Fitting an antibody to a Bradyrhizobium DUF6894 protein

This site on a DUF6894 domain-containing protein from Bradyrhizobium asks for several kinds of chemistry at once. Hydrophobic side chains cluster where a helix meets a sheet, a glycine-rich loop exposes its backbone, and charged groups lie around them. A binder must cover the oily surface while compensating any polar groups it takes away from water.

The target sequence: MARFYFNLEGKQNVDDPGGLAFENEPQAFRAAQRLATDLASVKPALRGKTCVVVTRKDRLESYYLSV

The starting antibody Fv: VH: QVQLQQSGPRLVRPSQTLSLTCAISGDSISNKNFEWSWIRQSPSRGLEWLGRTFYDGSWDNDYAVSVKSRITVNPDTSRNQFTLQLNSVTPEDTALYYCARGRYSSEGSGTVIFDYWGQGTLVTVSS VL: QSALTQPASVSGSPGQSITISCTGTSSGVRLGDIINWYQQHPDKAPKVLLYENSKRPSGVSSRFSGSKSGNTASLTISGLQAEDQADYHCSSYDIFGGFVFGGGTKLTVL

Nothing here has been assayed: structures and binding effects alike are computed predictions. Antibody residues carry H: or L: for the heavy or light chain, and target residues have no prefix. Numbering runs sequentially along each chain, following no antibody scheme. A script picks the swaps, applying them to the parent sequence, the best design so far.

The first variant is H:D60N, in CDR-H2, where the aspartate rests against K57 and forms a salt bridge with it. Its predicted binding is stronger than that of the parent sequence, so the swap stays. Asparagine hydrogen-bonds to K57 instead. Elsewhere, H:R52 gains a hydrogen bond to the G19 backbone and the CDR-H3 backbone gains bonds to E23 and Q27, while H:D62 loses one to Y5. The benefit may come from this wider adjustment.

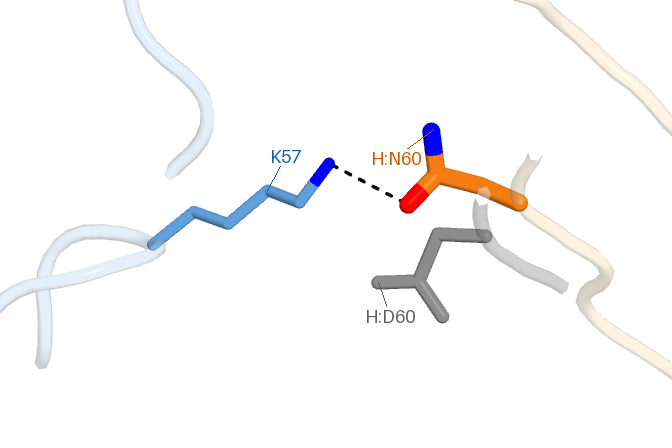
H:D60N beside K57, with the old side chain gray, the new one orange and the target's residues blue. Only one of the repeated predictions is pictured each time, with dashes for its possible hydrogen bonds; the description keeps to bonds found in a majority of the models.

Next comes H:N33D/H:G110D/L:G97E. H:N33 has no lasting contact, H:G110 pairs backbone to backbone with A21, and L:G97 grazes P17. Modelled binding drops sharply, and the swaps are discarded. The antibody can no longer be placed reliably on the target. Acidic side chains may not fit where the glycines sit, though no single swap can be blamed.

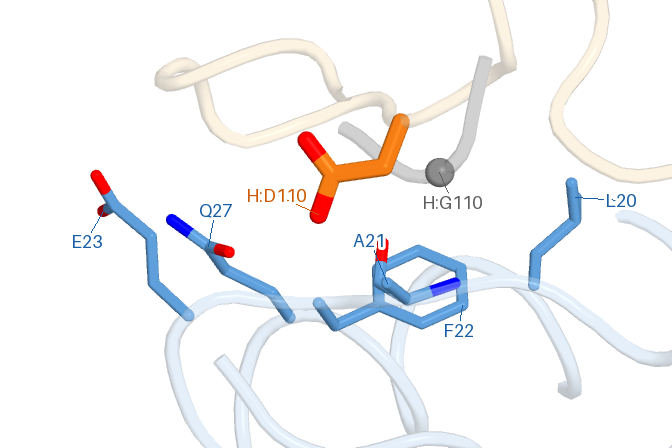
H:G110D with L20, A21, F22, E23 and Q27.

In H:N31S/L:V29I/L:F96Y, the original H:N31 makes no steady contact, L:V29 lies against L35 and L39, and L:F96 meets Q12, V14 and K43. Judged against the parent sequence, the predicted hold is firmer, and all three swaps carry forward. L:I29 now touches L8 and L39, L:Y96 retains only V14, and H:S31 remains uninvolved. Isoleucine's extra carbon may fill the space between strand and helix better, but its contribution is not isolated.

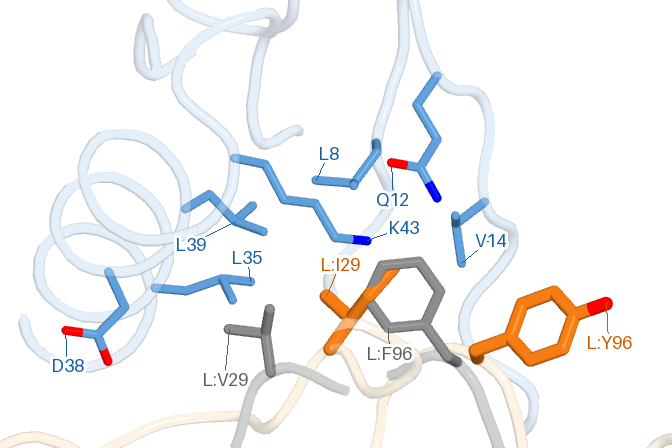
L:V29I and L:F96Y among L8, Q12, V14, L35, L39 and K43.

H:S58R/H:G108K/L:Y96F changes a serine at the edge of K57, a glycine whose backbone bonds to that of E23, and the tyrosine on V14. The combination makes for a far worse predicted binder and is dropped. H:R58 forms a salt bridge with D58 but also sits near the positive K57. H:K108 loses the backbone bond, while L:F96 still meets V14. Charge repulsion and the missing bond are both plausible costs.

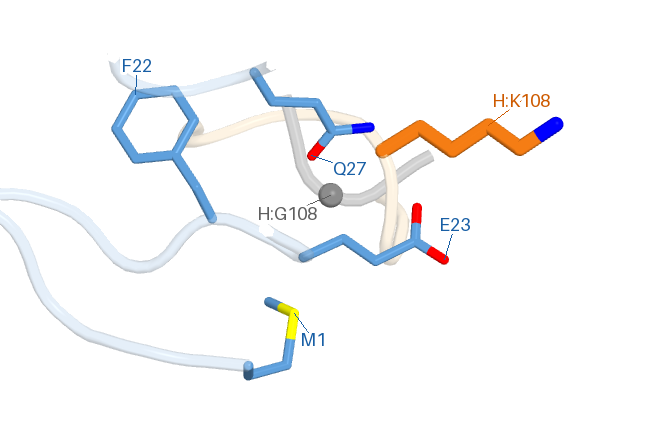
H:G108K with M1, F22, E23 and Q27.

H:S109K replaces a CDR-H3 serine that only brushes F22 and Q27. The variant behaves as an improved binder in the model and becomes the parent sequence. Lysine brushes the same two residues and adds no clear interaction, so the contacts do not explain the gain.

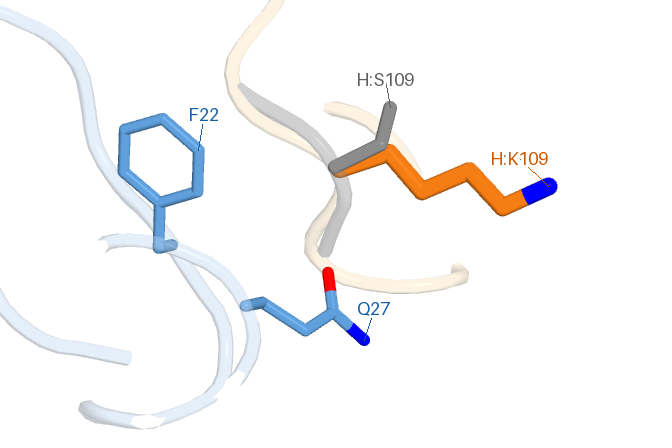
H:S109K beside F22 and Q27.

L:S26A removes a hydroxyl from a CDR-L1 residue in faint contact with V42 and K43. Its computed binding is on par with that of the parent sequence, which stays unchanged. Alanine makes the same glancing contacts, suggesting that the hydroxyl contributes little at this rim.

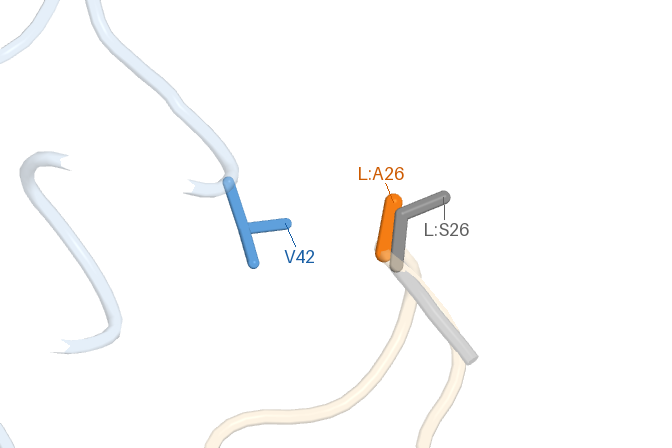
L:S26A beside V42.

L:L31V shortens a leucine nestled among F6, L20, A31 and L35 in the hydrophobic patch. Binding holds steady, per the model, and the parent keeps leucine. Valine retains F6 and L20 but loses the two helix residues. Meanwhile L:Y96 gains hydrogen bonds to Q12 and K43, and L:K68 approaches the like-charged R34. These gains and losses may cancel.

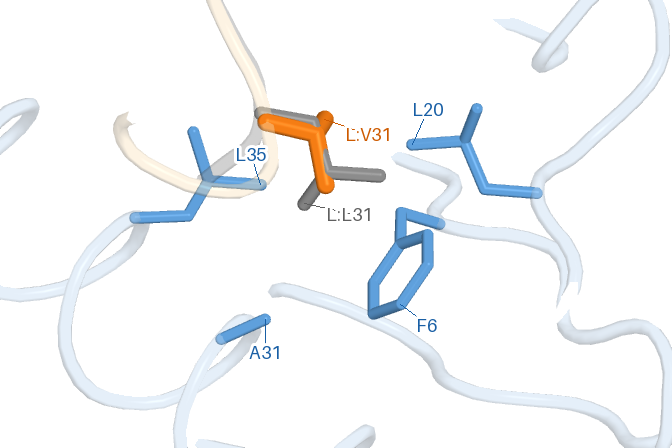
L:L31V among F6, L20, A31 and L35.

H:K109R/L:R30H/L:G98Q alters three residues with only light contacts: H:K109 with F22 and Q27, L:R30 with L35, and L:G98 with P17. Compared with the parent sequence, the modelled hold is far looser, and none is kept. No dependable bound arrangement emerges. Replacing the glycine could distort CDR-L3, but either other swap might be responsible.

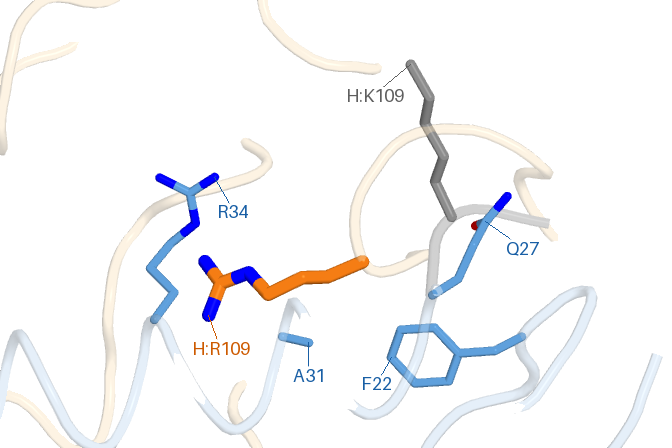
H:K109R laid onto the earlier design's pose, with F22, Q27, A31 and R34.

H:Y104W/L:L31I/L:D94H involves a tyrosine that lies against M1 and A21 and hydrogen-bonds to R3, the leucine in the hydrophobic patch, and an aspartate skimming P17. Together the swaps make for a worse binder in the prediction and are set aside. Tryptophan contacts R3 and A21 without the hydrogen bond, isoleucine misses A31 and L35, and histidine finds no steady partner. Neighboring L:I95 also trades V14 and D16 for L35. Since valine at L:31 loses the same contacts without a net penalty, the other two swaps look the likelier causes.

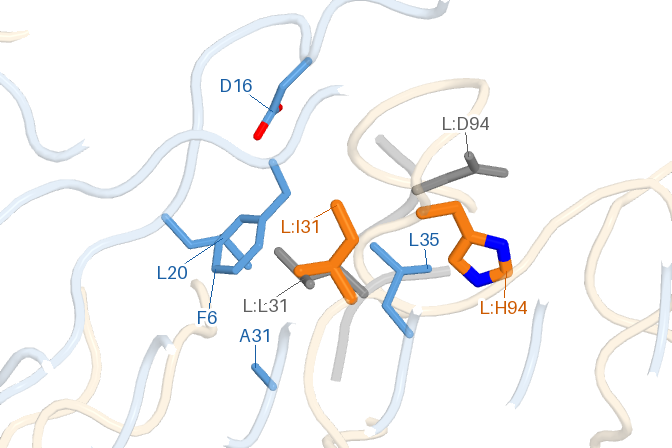
L:L31I and L:D94H with F6, D16, L20, A31 and L35.

L:I95V trims one carbon from a CDR-L3 isoleucine seated against F6, L8, V14 and D16. The variant is predicted to behave as a compromised binder, so isoleucine stays. Valine only skims F6 and the loop from V14 to P17. Hydrophobic packing depends on close approach, and the shorter side chain apparently cannot reach far enough.

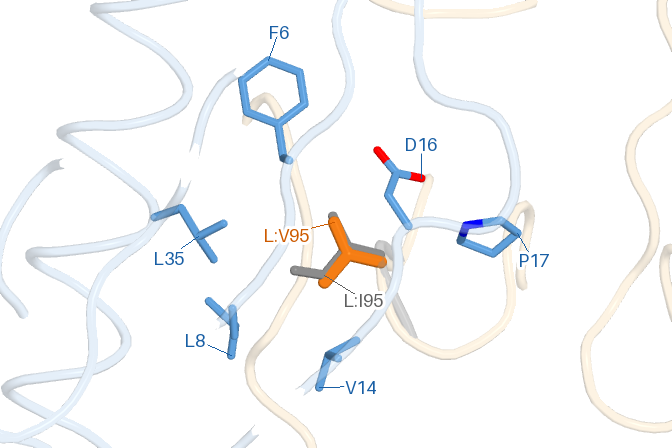
L:I95V with F6, L8, V14, D16, P17 and L35.

H:G108W/L:L31K/L:G97T replaces the glycine bonded to E23, the leucine among F6, L20, A31 and L35, and a glycine next to P17. Its expected binding is much weaker than that of the parent sequence, and it is discarded. The antibody shifts on the target. H:W108 leans on Q27 without the E23 bond, L:K31 leaves the patch and just reaches V42, and L:T97 still grazes P17. H:D56 and H:N60 both lose their bonds to K57. The cost of burying lysine's charge could drive the shift, although the glycine swaps may contribute.

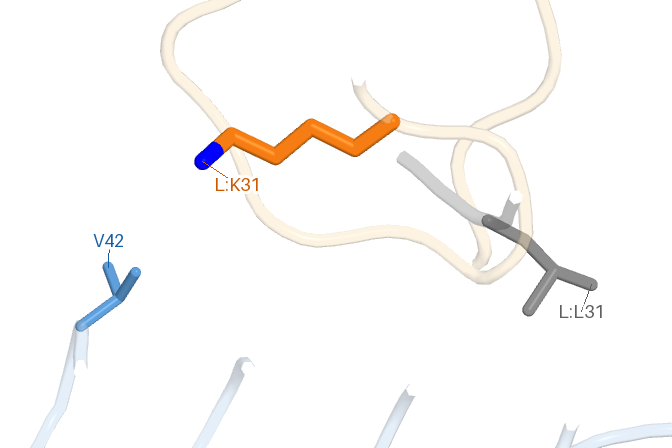
L:L31K near V42, with the old binder laid onto the new pose.

H:R52K exchanges an arginine that sits near R3 and hydrogen-bonds to the backbone of G18 and G19. Predicted binding drops, and arginine is retained. Lysine remains near R3 and bonds to G18 but not G19, and new hydrogen bonds from H:S58 to K57 and H:D62 to Y5 do not make up the difference. Arginine's broad guanidinium group probably spans two backbone carbonyls better than a single amine can.

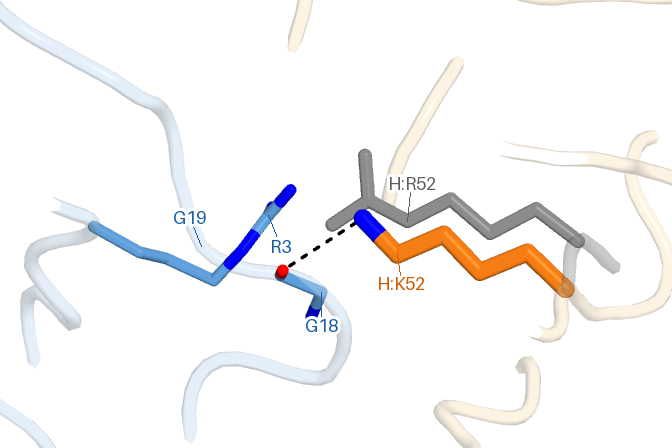
H:R52K with R3, G18 and G19.

H:Y104G removes the side chain that covers M1 and A21 and bonds to R3. Against the parent sequence, the computed hold is far looser, and the swap is rejected. Glycine makes no lasting contact, and the backbone bond between H:G110 and A21 disappears too. The tyrosine may therefore both grip the target and brace CDR-H3.

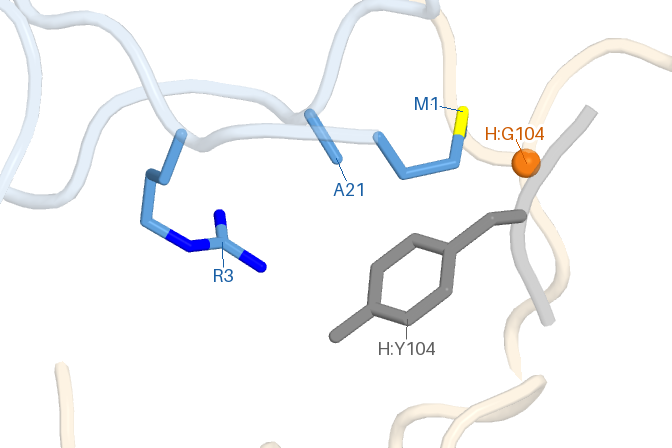
H:Y104G with M1, R3 and A21.

H:Y104T puts a small hydroxyl-bearing residue in place of that same tyrosine. This makes for a worse modelled binder, and tyrosine stays. Threonine scarcely reaches M1 and A21 and makes no bond to R3, while L:L31 loses L35. The H:G110 bond survives, which may explain why the penalty is milder than with glycine. A hydroxyl seems insufficient without the ring's reach.

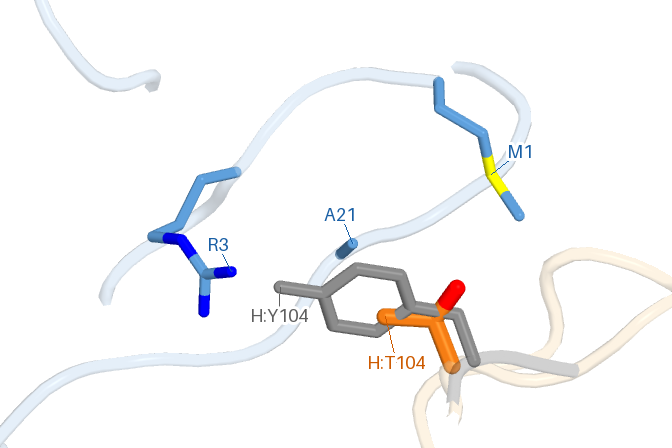
H:Y104T with M1, R3 and A21.

H:E35N replaces the CDR-H1 glutamate that forms a salt bridge with R3. In the prediction, the variant behaves as a severely compromised binder and is not kept. The shorter, neutral asparagine has no steady contact, and other contacts are unchanged. The glutamate's charge probably matters so much because R3 also lies near the positive H:R52.

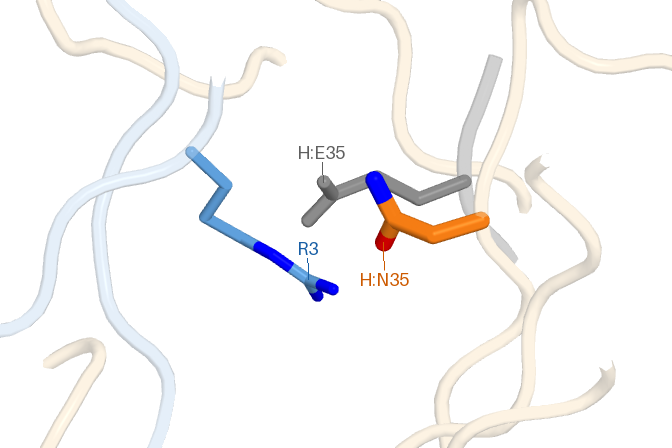
H:E35N beside R3.

H:R52L/H:E107H/H:G108R changes the arginine bonded to G18 and G19, along with two residues whose backbones bond to Q27 and E23, respectively. Its predicted binding is far weaker than that of the parent sequence, which stands. The modelled placement is too uncertain to read contacts from. Leucine cannot supply arginine's hydrogen bonds, and H:108 may need glycine's flexibility, but the effects cannot be separated.

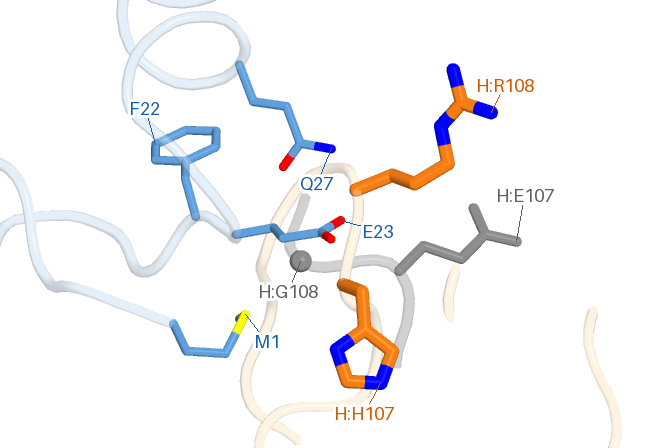
H:G108R and H:E107H with M1, F22, E23 and Q27.

The best design overall is H:N31S/H:D60N/H:S109K/L:V29I/L:F96Y, which has a confidently modelled interface and is predicted to bind far better than the start.

Its sequence: VH: QVQLQQSGPRLVRPSQTLSLTCAISGDSISSKNFEWSWIRQSPSRGLEWLGRTFYDGSWNNDYAVSVKSRITVNPDTSRNQFTLQLNSVTPEDTALYYCARGRYSSEGKGTVIFDYWGQGTLVTVSS VL: QSALTQPASVSGSPGQSITISCTGTSSGIRLGDIINWYQQHPDKAPKVLLYENSKRPSGVSSRFSGSKSGNTASLTISGLQAEDQADYHCSSYDIYGGFVFGGGTKLTVL

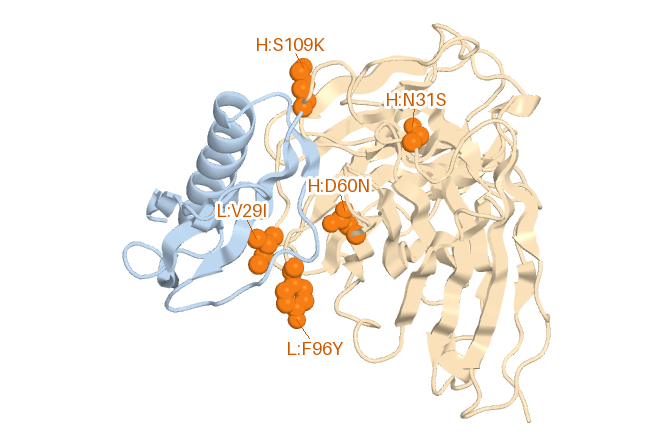
The whole final complex, with the target pale blue, the binder pale orange and side chains that differ from the start as orange spheres.

On the heavy chain, the predictions favor precise polar partners. R3 wants an acid at H:35 and tyrosine at H:104, and the G18 and G19 backbone prefers arginine to lysine at H:52. Beside K57, which already pairs with H:D56, neutral asparagine does better than aspartate at H:60. Lysine is favored over serine at H:109, for reasons that remain unclear.

On the light chain, they favor hydrophobic side chains with enough reach: isoleucine at L:95 and leucine or valine at L:31. L:I29 and L:Y96 are supported only as a group with H:S31, and L:Y93, which bonds to the loop from D16 to G19, is never varied.

The predictions argue against neutralizing H:E35 or shrinking H:Y104 or L:I95. More tentatively, since the evidence comes from combined swaps, they also disfavor a charge at L:31 and replacing the glycines at H:108, H:110, L:97 and L:98, where the antibody's loops run close to the target.